Q: The target is a SnoaL-like domain-containing protein from Sphingomonadaceae.

Target sequence: MATAPQSTGIDRAISADDRWKLHDLVSEHWARVDRISSGCASEFYEADATMRIGALVRDGQTSISEYFADRRNQEDESGRRTRHAISGLVVSATDADACALRFLAVVHAGTGDLPFSSGPPATIADFTATCRRQCDGRWLITDIHAAVIFVGPGAASHAK

Starting minibinder: SEAEKLRAMGLPPENVERVLREGEEAVKEGKKYLTKEELALVIYFYGELKLAWENLKKAKTEKRRKEFRENIKKYKNLLSKALAIYEAKKAQ

Predicted starting complex, target first:
Amino acid sequence: MATAPQSTGIDRAISADDRWKLHDLVSEHWARVDRISSGCASEFYEADATMRIGALVRDGQTSISEYFADRRNQEDESGRRTRHAISGLVVSATDADACALRFLAVVHAGTGDLPFSSGPPATIADFTATCRRQCDGRWLITDIHAAVIFVGPGAASHAK
Amino acid sequence: SEAEKLRAMGLPPENVERVLREGEEAVKEGKKYLTKEELALVIYFYGELKLAWENLKKAKTEKRRKEFRENIKKYKNLLSKALAIYEAKKAQ
Repeated sequence: MATAPQSTGIDRAISADDRWKLHDLVSEHWARVDRISSGCASEFYEADATMRIGALVRDGQTSISEYFADRRNQEDESGRRTRHAISGLVVSATDADACALRFLAVVHAGTGDLPFSSGPPATIADFTATCRRQCDGRWLITDIHAAVIFVGPGAASHAK
Repeated sequence: SEAEKLRAMGLPPENVERVLREGEEAVKEGKKYLTKEELALVIYFYGELKLAWENLKKAKTEKRRKEFRENIKKYKNLLSKALAIYEAKKAQ
């Protein structure tokens, strides 16, 4: 049975359906982190994925899940809540089943009773990520990196 | 050894540890002297330096160790500058 090569000569092709799935992945990931949606954002990571936020490094989905759980526990104790305003998502094919993402995050944080007083962002970060398509057609993150560009009052300390 | 590599970069381990101790004090006491914006930078640079320092000890590959050594250099310099402002204001 002969099949046409899917990625021969077309390194940057990402289908429209794939682009929507990747937009949904990014949106739902941050919705879970921000407690807009239930569930853990770690579900969007491959088993061997790496997460980096400045000098914070988590290797593997288990370690990433622990980070999100610890973050949630600290929020429960302090009353801190965040919103990640995501924009400028660009998707680039890197292989038949792999892509790179980049996007901007503007992060607002507050502590205490809602509604929080408005203020400058807690951080602004340039995100890059890589993702791989699974056999069932879902996309998972293989690597994600936040380069923090702006720091304001209310930024999280990752040193504990 | 990692200590030798750090010294070759101008980062004697004892100096990094001293800056971390000074940073910890400034995180605890900085609101007495610093603006909210200055304090936010102290907290951020201290956190980044401390994490890079801890992660260097845990790193499993030379690629990771190089990345953490570069972060240590960057954030030690940034924290030292923020601490100079803190010390100047504290001395007033």

A: All structures and binding outcomes here are computed predictions, not measurements.

Q: The first round changes the binder's alanine 40 to valine and isoleucine 43 to alanine. What happens?

A: Predicted affinity falls sharply, with no reliable pose. On helix 3, Ala40 grazes the target's Val151, Gly152 and Pro153, and Ile43 grazes Ser157. Branched valine may crowd that loop, but the changes cannot be judged separately.

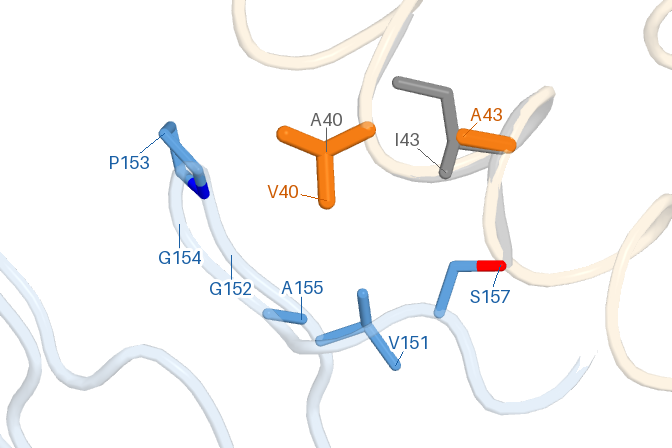
Valine 40 and alanine 43 overlaid on the earlier pose near target Val151, Pro153 and Ser157, with old side chains gray, new ones orange and target residues blue. Dashes in these pictures mark polar contacts in a single prediction; the text counts only contacts that most of the models share.

Q: What about lysine 36 to glutamate with phenylalanine 68 to tryptophan?

A: The pair is predicted to be very harmful, leaving the placement uncertain. In the reference, still the starting design, Lys36 brushes the target's Pro153, and Phe68 on helix 4 rests against Val57. Either the charge reversal or the larger ring could be responsible.

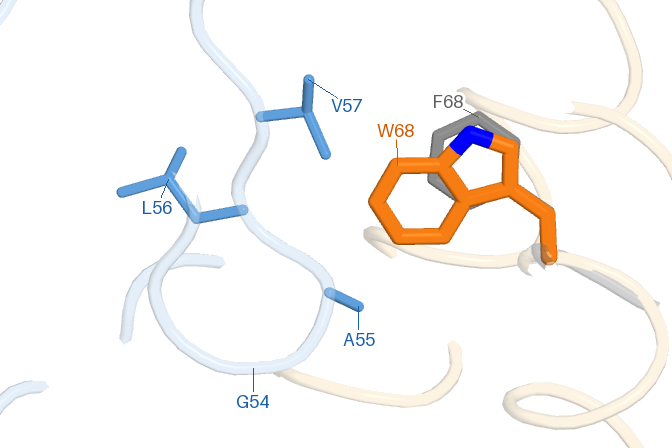
Phenylalanine 68 to tryptophan, overlaid on the earlier pose near target Leu56 and Val57.

Q: And lysine 50 to asparagine?

A: Predicted affinity falls steeply, and no dependable complex emerges. Lys50, on helix 3, lies against the target's Ala159. Asparagine is shorter and less suited to helices, so it may lose both reach and helical support.

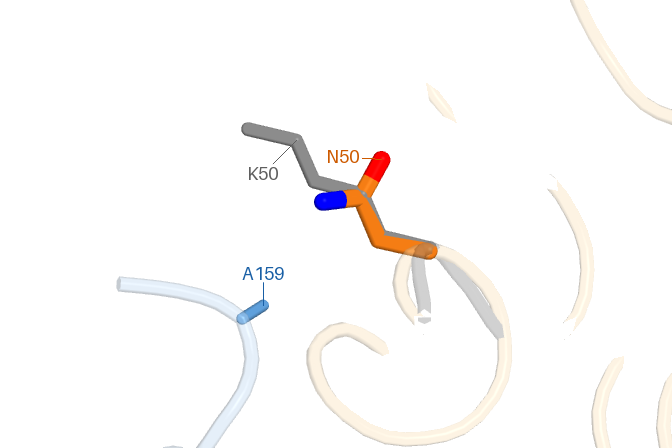
Lysine 50 to asparagine, overlaid on the earlier pose near target Ala159.

Q: How do tyrosine 44 to isoleucine and asparagine 71 to glutamate fare?

A: They are predicted to be very harmful, with no trustworthy pose. Tyr44 on helix 3 covers the target's strand residues Val148 and Val151, while Asn71 on helix 4 skims Gly54 and Ala55. Isoleucine may not replace the broad ring, though glutamate could also contribute.

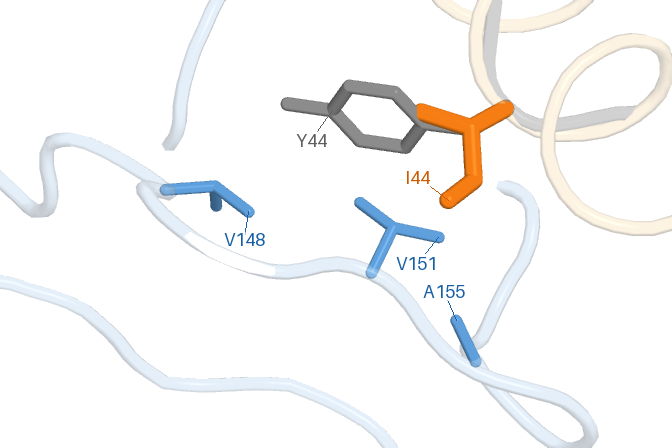
Tyrosine 44 to isoleucine, overlaid on the earlier pose near target Val148 and Val151.

Q: What does leucine 51 to proline do?

A: Predicted affinity falls a long way, and docking becomes uncertain. Leu51 nestles among the target's Ala55, Leu56, His158 and Ala159. Proline probably sacrifices that nonpolar packing and distorts helix 3.

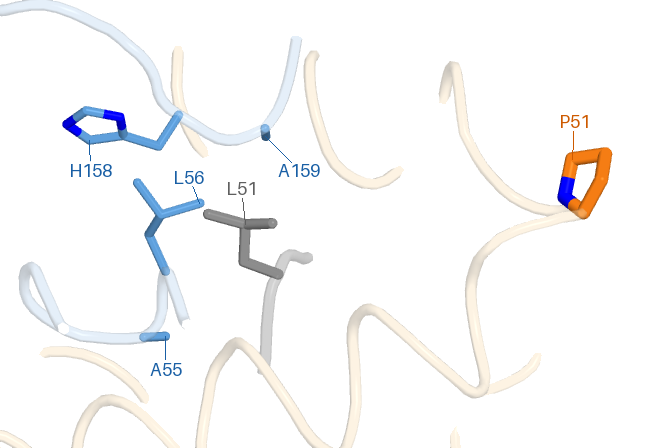
Leucine 51 to proline, overlaid on the earlier pose near target Ala55, Leu56, His158 and Ala159.

Q: Next come tyrosine 44 to phenylalanine, glutamate 48 to valine, leucine 51 to glutamate and glutamate 67 to aspartate.

A: The set is predicted to be harmful. Phe44 still covers both target valines, but Glu51 retains only Leu56. Val48 touches the target's Ala55 without Glu48's hydrogen bond to its backbone, and the binder's Asn55 loses its bond there too. On helix 4, the shorter Asp67 gives up Glu67's salt bridge to target Arg52. Any of these losses might matter.

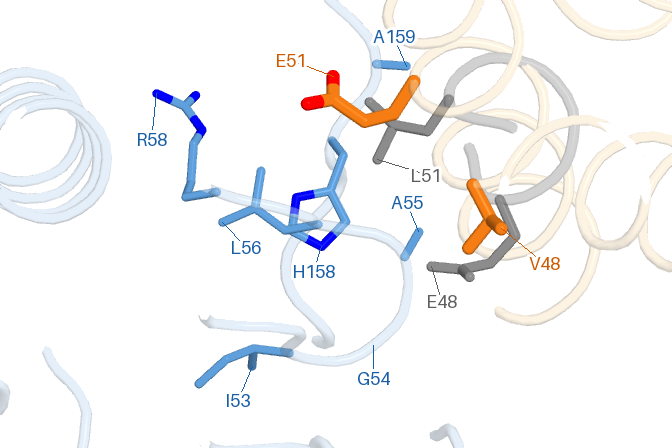
Leucine 51 to glutamate and glutamate 48 to valine, near target Gly54, Ala55 and Leu56.

Q: What about arginine 64 to isoleucine?

A: It is predicted to be harmless, with no clear gain, so the reference stays. Arg64 on helix 4 pairs with the target's Asp59 but sits near its positive Arg52. Isoleucine contacts neither, so lost attraction and relieved repulsion may cancel. Elsewhere, the binder's Ala40 settles against Pro153.

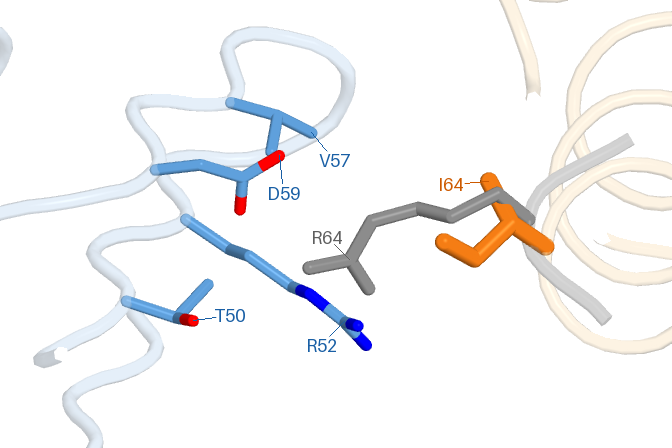
Arginine 64 to isoleucine, near target Arg52 and Asp59.

Q: And glutamate 29 to lysine with glycine 47 to asparagine?

A: Predicted affinity rises, making this the reference. On helix 3, Gly47 only skims the target's Ser157 and Ala159, whereas Asn47 hydrogen-bonds to the serine and presses against the alanine. Position 29, on helix 2, has no lasting target contact either way, but an indirect contribution remains possible.

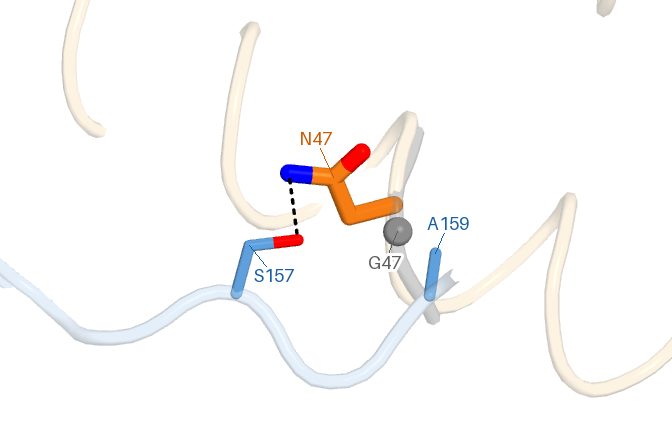
Glycine 47 to asparagine, near target Ser157 and Ala159.

Q: What follows from asparagine 71 to aspartate?

A: This is predicted to be helpful and is carried forward. In place of glancing contacts with the target's Gly54 and Ala55, Asp71 forms a salt bridge with Arg52, and the binder's Glu67 regains its own. A negative charge of similar size seems to suit that arginine.

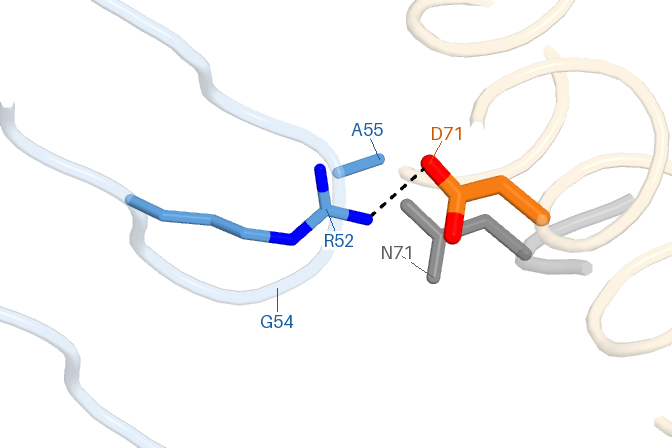
Asparagine 71 to aspartate, near target Arg52, Gly54 and Ala55.

Q: How about lysine 36 to tyrosine, leucine 41 to phenylalanine, glutamate 48 to arginine and leucine 51 to arginine?

A: Predicted affinity falls heavily, without a credible pose. In the reference, Lys36 and Leu41 lightly touch the target's Pro153 and Val151, Glu48 bonds to Ala55's backbone, and Leu51 meets Ala55 and Leu56. Long, charged arginines may fit this uncharged patch poorly, though the new rings could also interfere.

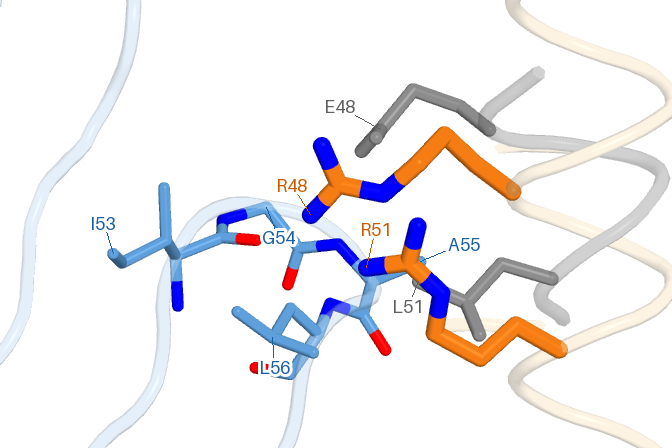
Arginines replacing leucine 51 and glutamate 48, overlaid on the earlier pose near target Ala55 and Leu56.

Q: What if asparagine 47 returns to glycine?

A: That is predicted to be harmful. Asn47 has no persistent target contact in the current reference, and glycine just grazes Ala159, so contacts do not explain the drop. Glycine's flexibility may loosen helix 3.

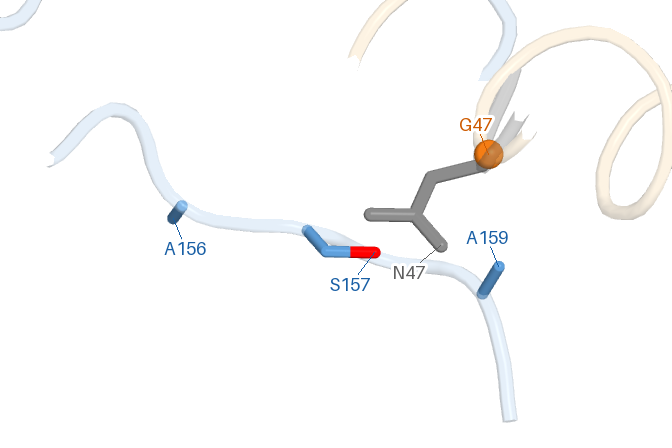
Asparagine 47 to glycine, near target Ser157 and Ala159.

Q: Now lysine 36 to methionine, tyrosine 44 to phenylalanine, alanine 52 to valine and tyrosine 75 to phenylalanine?

A: Predicted affinity falls. Met36 sits more firmly against the target's Pro153, and Phe44 keeps both valines. Val52 on helix 3, like the alanine, only brushes target Ala55, while position 75 on helix 4 shifts its faint contact from Gly54 to Ala55. The binder's Glu48 gains packing with Ala55, and Ala40 loses it with Gly152. These small shifts leave the cause unclear.

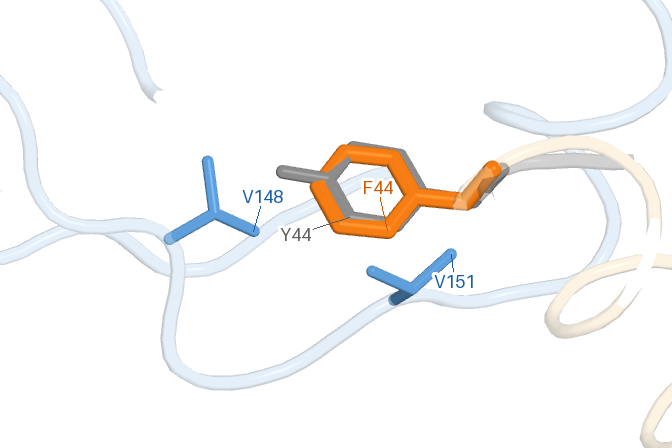
Tyrosine 44 to phenylalanine, near target Val148 and Val151.

Q: And leucine 11 to alanine, glutamate 37 to glutamine, asparagine 47 to glycine and alanine 52 to tyrosine?

A: Together they are predicted to be helpful, and all enter the reference. Tyr52 lies against the target's Ala55 and hydrogen-bonds to the backbone of Gly54 and Ala55. Gln37 on helix 3, whose amide can donate hydrogen bonds, engages Val151's backbone where glutamate had no stable contact. Gly47 skims Ser157 and Ala159, Lys50 regains Ala159, and loop position 11 still lacks steady contact. The new backbone bonds plausibly outweigh a cost from glycine, though neither is tested alone.

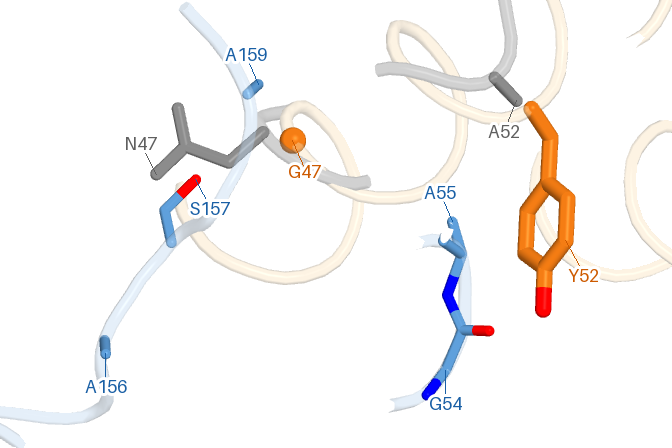
Alanine 52 to tyrosine and asparagine 47 to glycine, near target Gly54, Ala55, Ser157 and Ala159.

Q: What about tyrosine 52 to lysine with arginine 64 to alanine?

A: Predicted affinity falls drastically, and the pose is unresolved. The changes remove Tyr52's hold on the target's Gly54 and Ala55 and Arg64's bridge to Asp59. Since isoleucine was tolerated at 64, suspicion leans toward lysine, perhaps repelled by the target's Arg52.

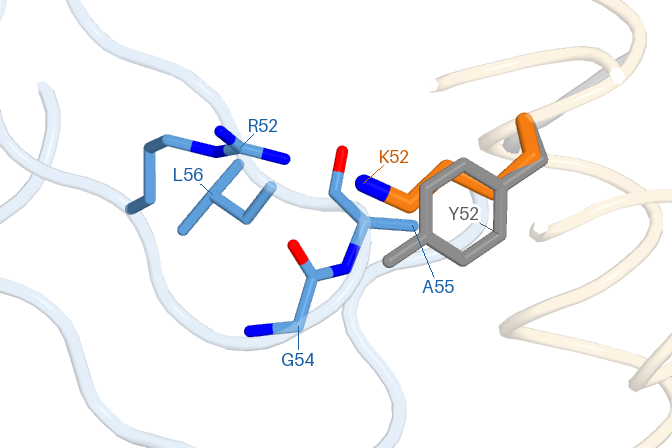
Tyrosine 52 to lysine, overlaid on the earlier pose near target Arg52, Gly54 and Ala55.

Q: And tyrosine 44 to glutamate with glutamate 48 to serine?

A: This is predicted to be very harmful, with no convincing placement. A charge replaces the ring covering the target's Val148 and Val151, and serine may be too short to keep Glu48's bond to Ala55.

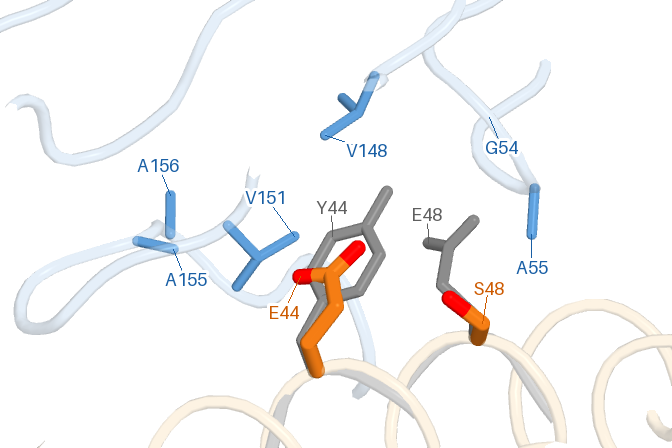
Tyrosine 44 to glutamate and glutamate 48 to serine, overlaid on the earlier pose near target Ala55, Val148 and Val151.

Q: Which design is best overall?

A: The round 13 design, with a confidently modelled interface and predicted affinity far above the start. It carries Ala11, Lys29, Gln37, Tyr52 and Asp71.

Final sequence: SEAEKLRAMGAPPENVERVLREGEEAVKKGKKYLTKQELALVIYFYGELKLYWENLKKAKTEKRRKEFREDIKKYKNLLSKALAIYEAKKAQ

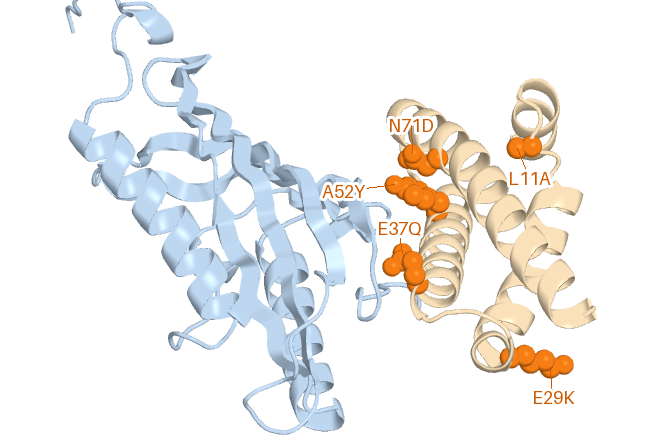
The final complex, with the target pale blue, the binder pale orange and side chains differing from the start as orange spheres.

Q: What does this target want from a binder?

A: The predictions favor a helix 3 that combines nonpolar packing with hydrogen bonds to the target's backbone. Tyr44 covers Val148 and Val151, Leu51 meets Ala55, Leu56 and His158, long Lys50 reaches Ala159, and small Ala40 fits against Gly152 and Pro153. Glu48, Tyr52 and Asn55 bond to the backbone at Ala55, and Gln37 at Val151.

On helix 4, they favor Phe68 against Val57 and acidic residues at 67 and 71 near the target's Arg52, although Asp71's bridge is not evident in the final model. Arg64 appears replaceable.

The clearest things the predictions warn against are proline at 51 and asparagine at 50. Charges at 44 or 51, lysine at 52 and extra bulk at 40 or 68 also look unfavorable, but appear only alongside other changes.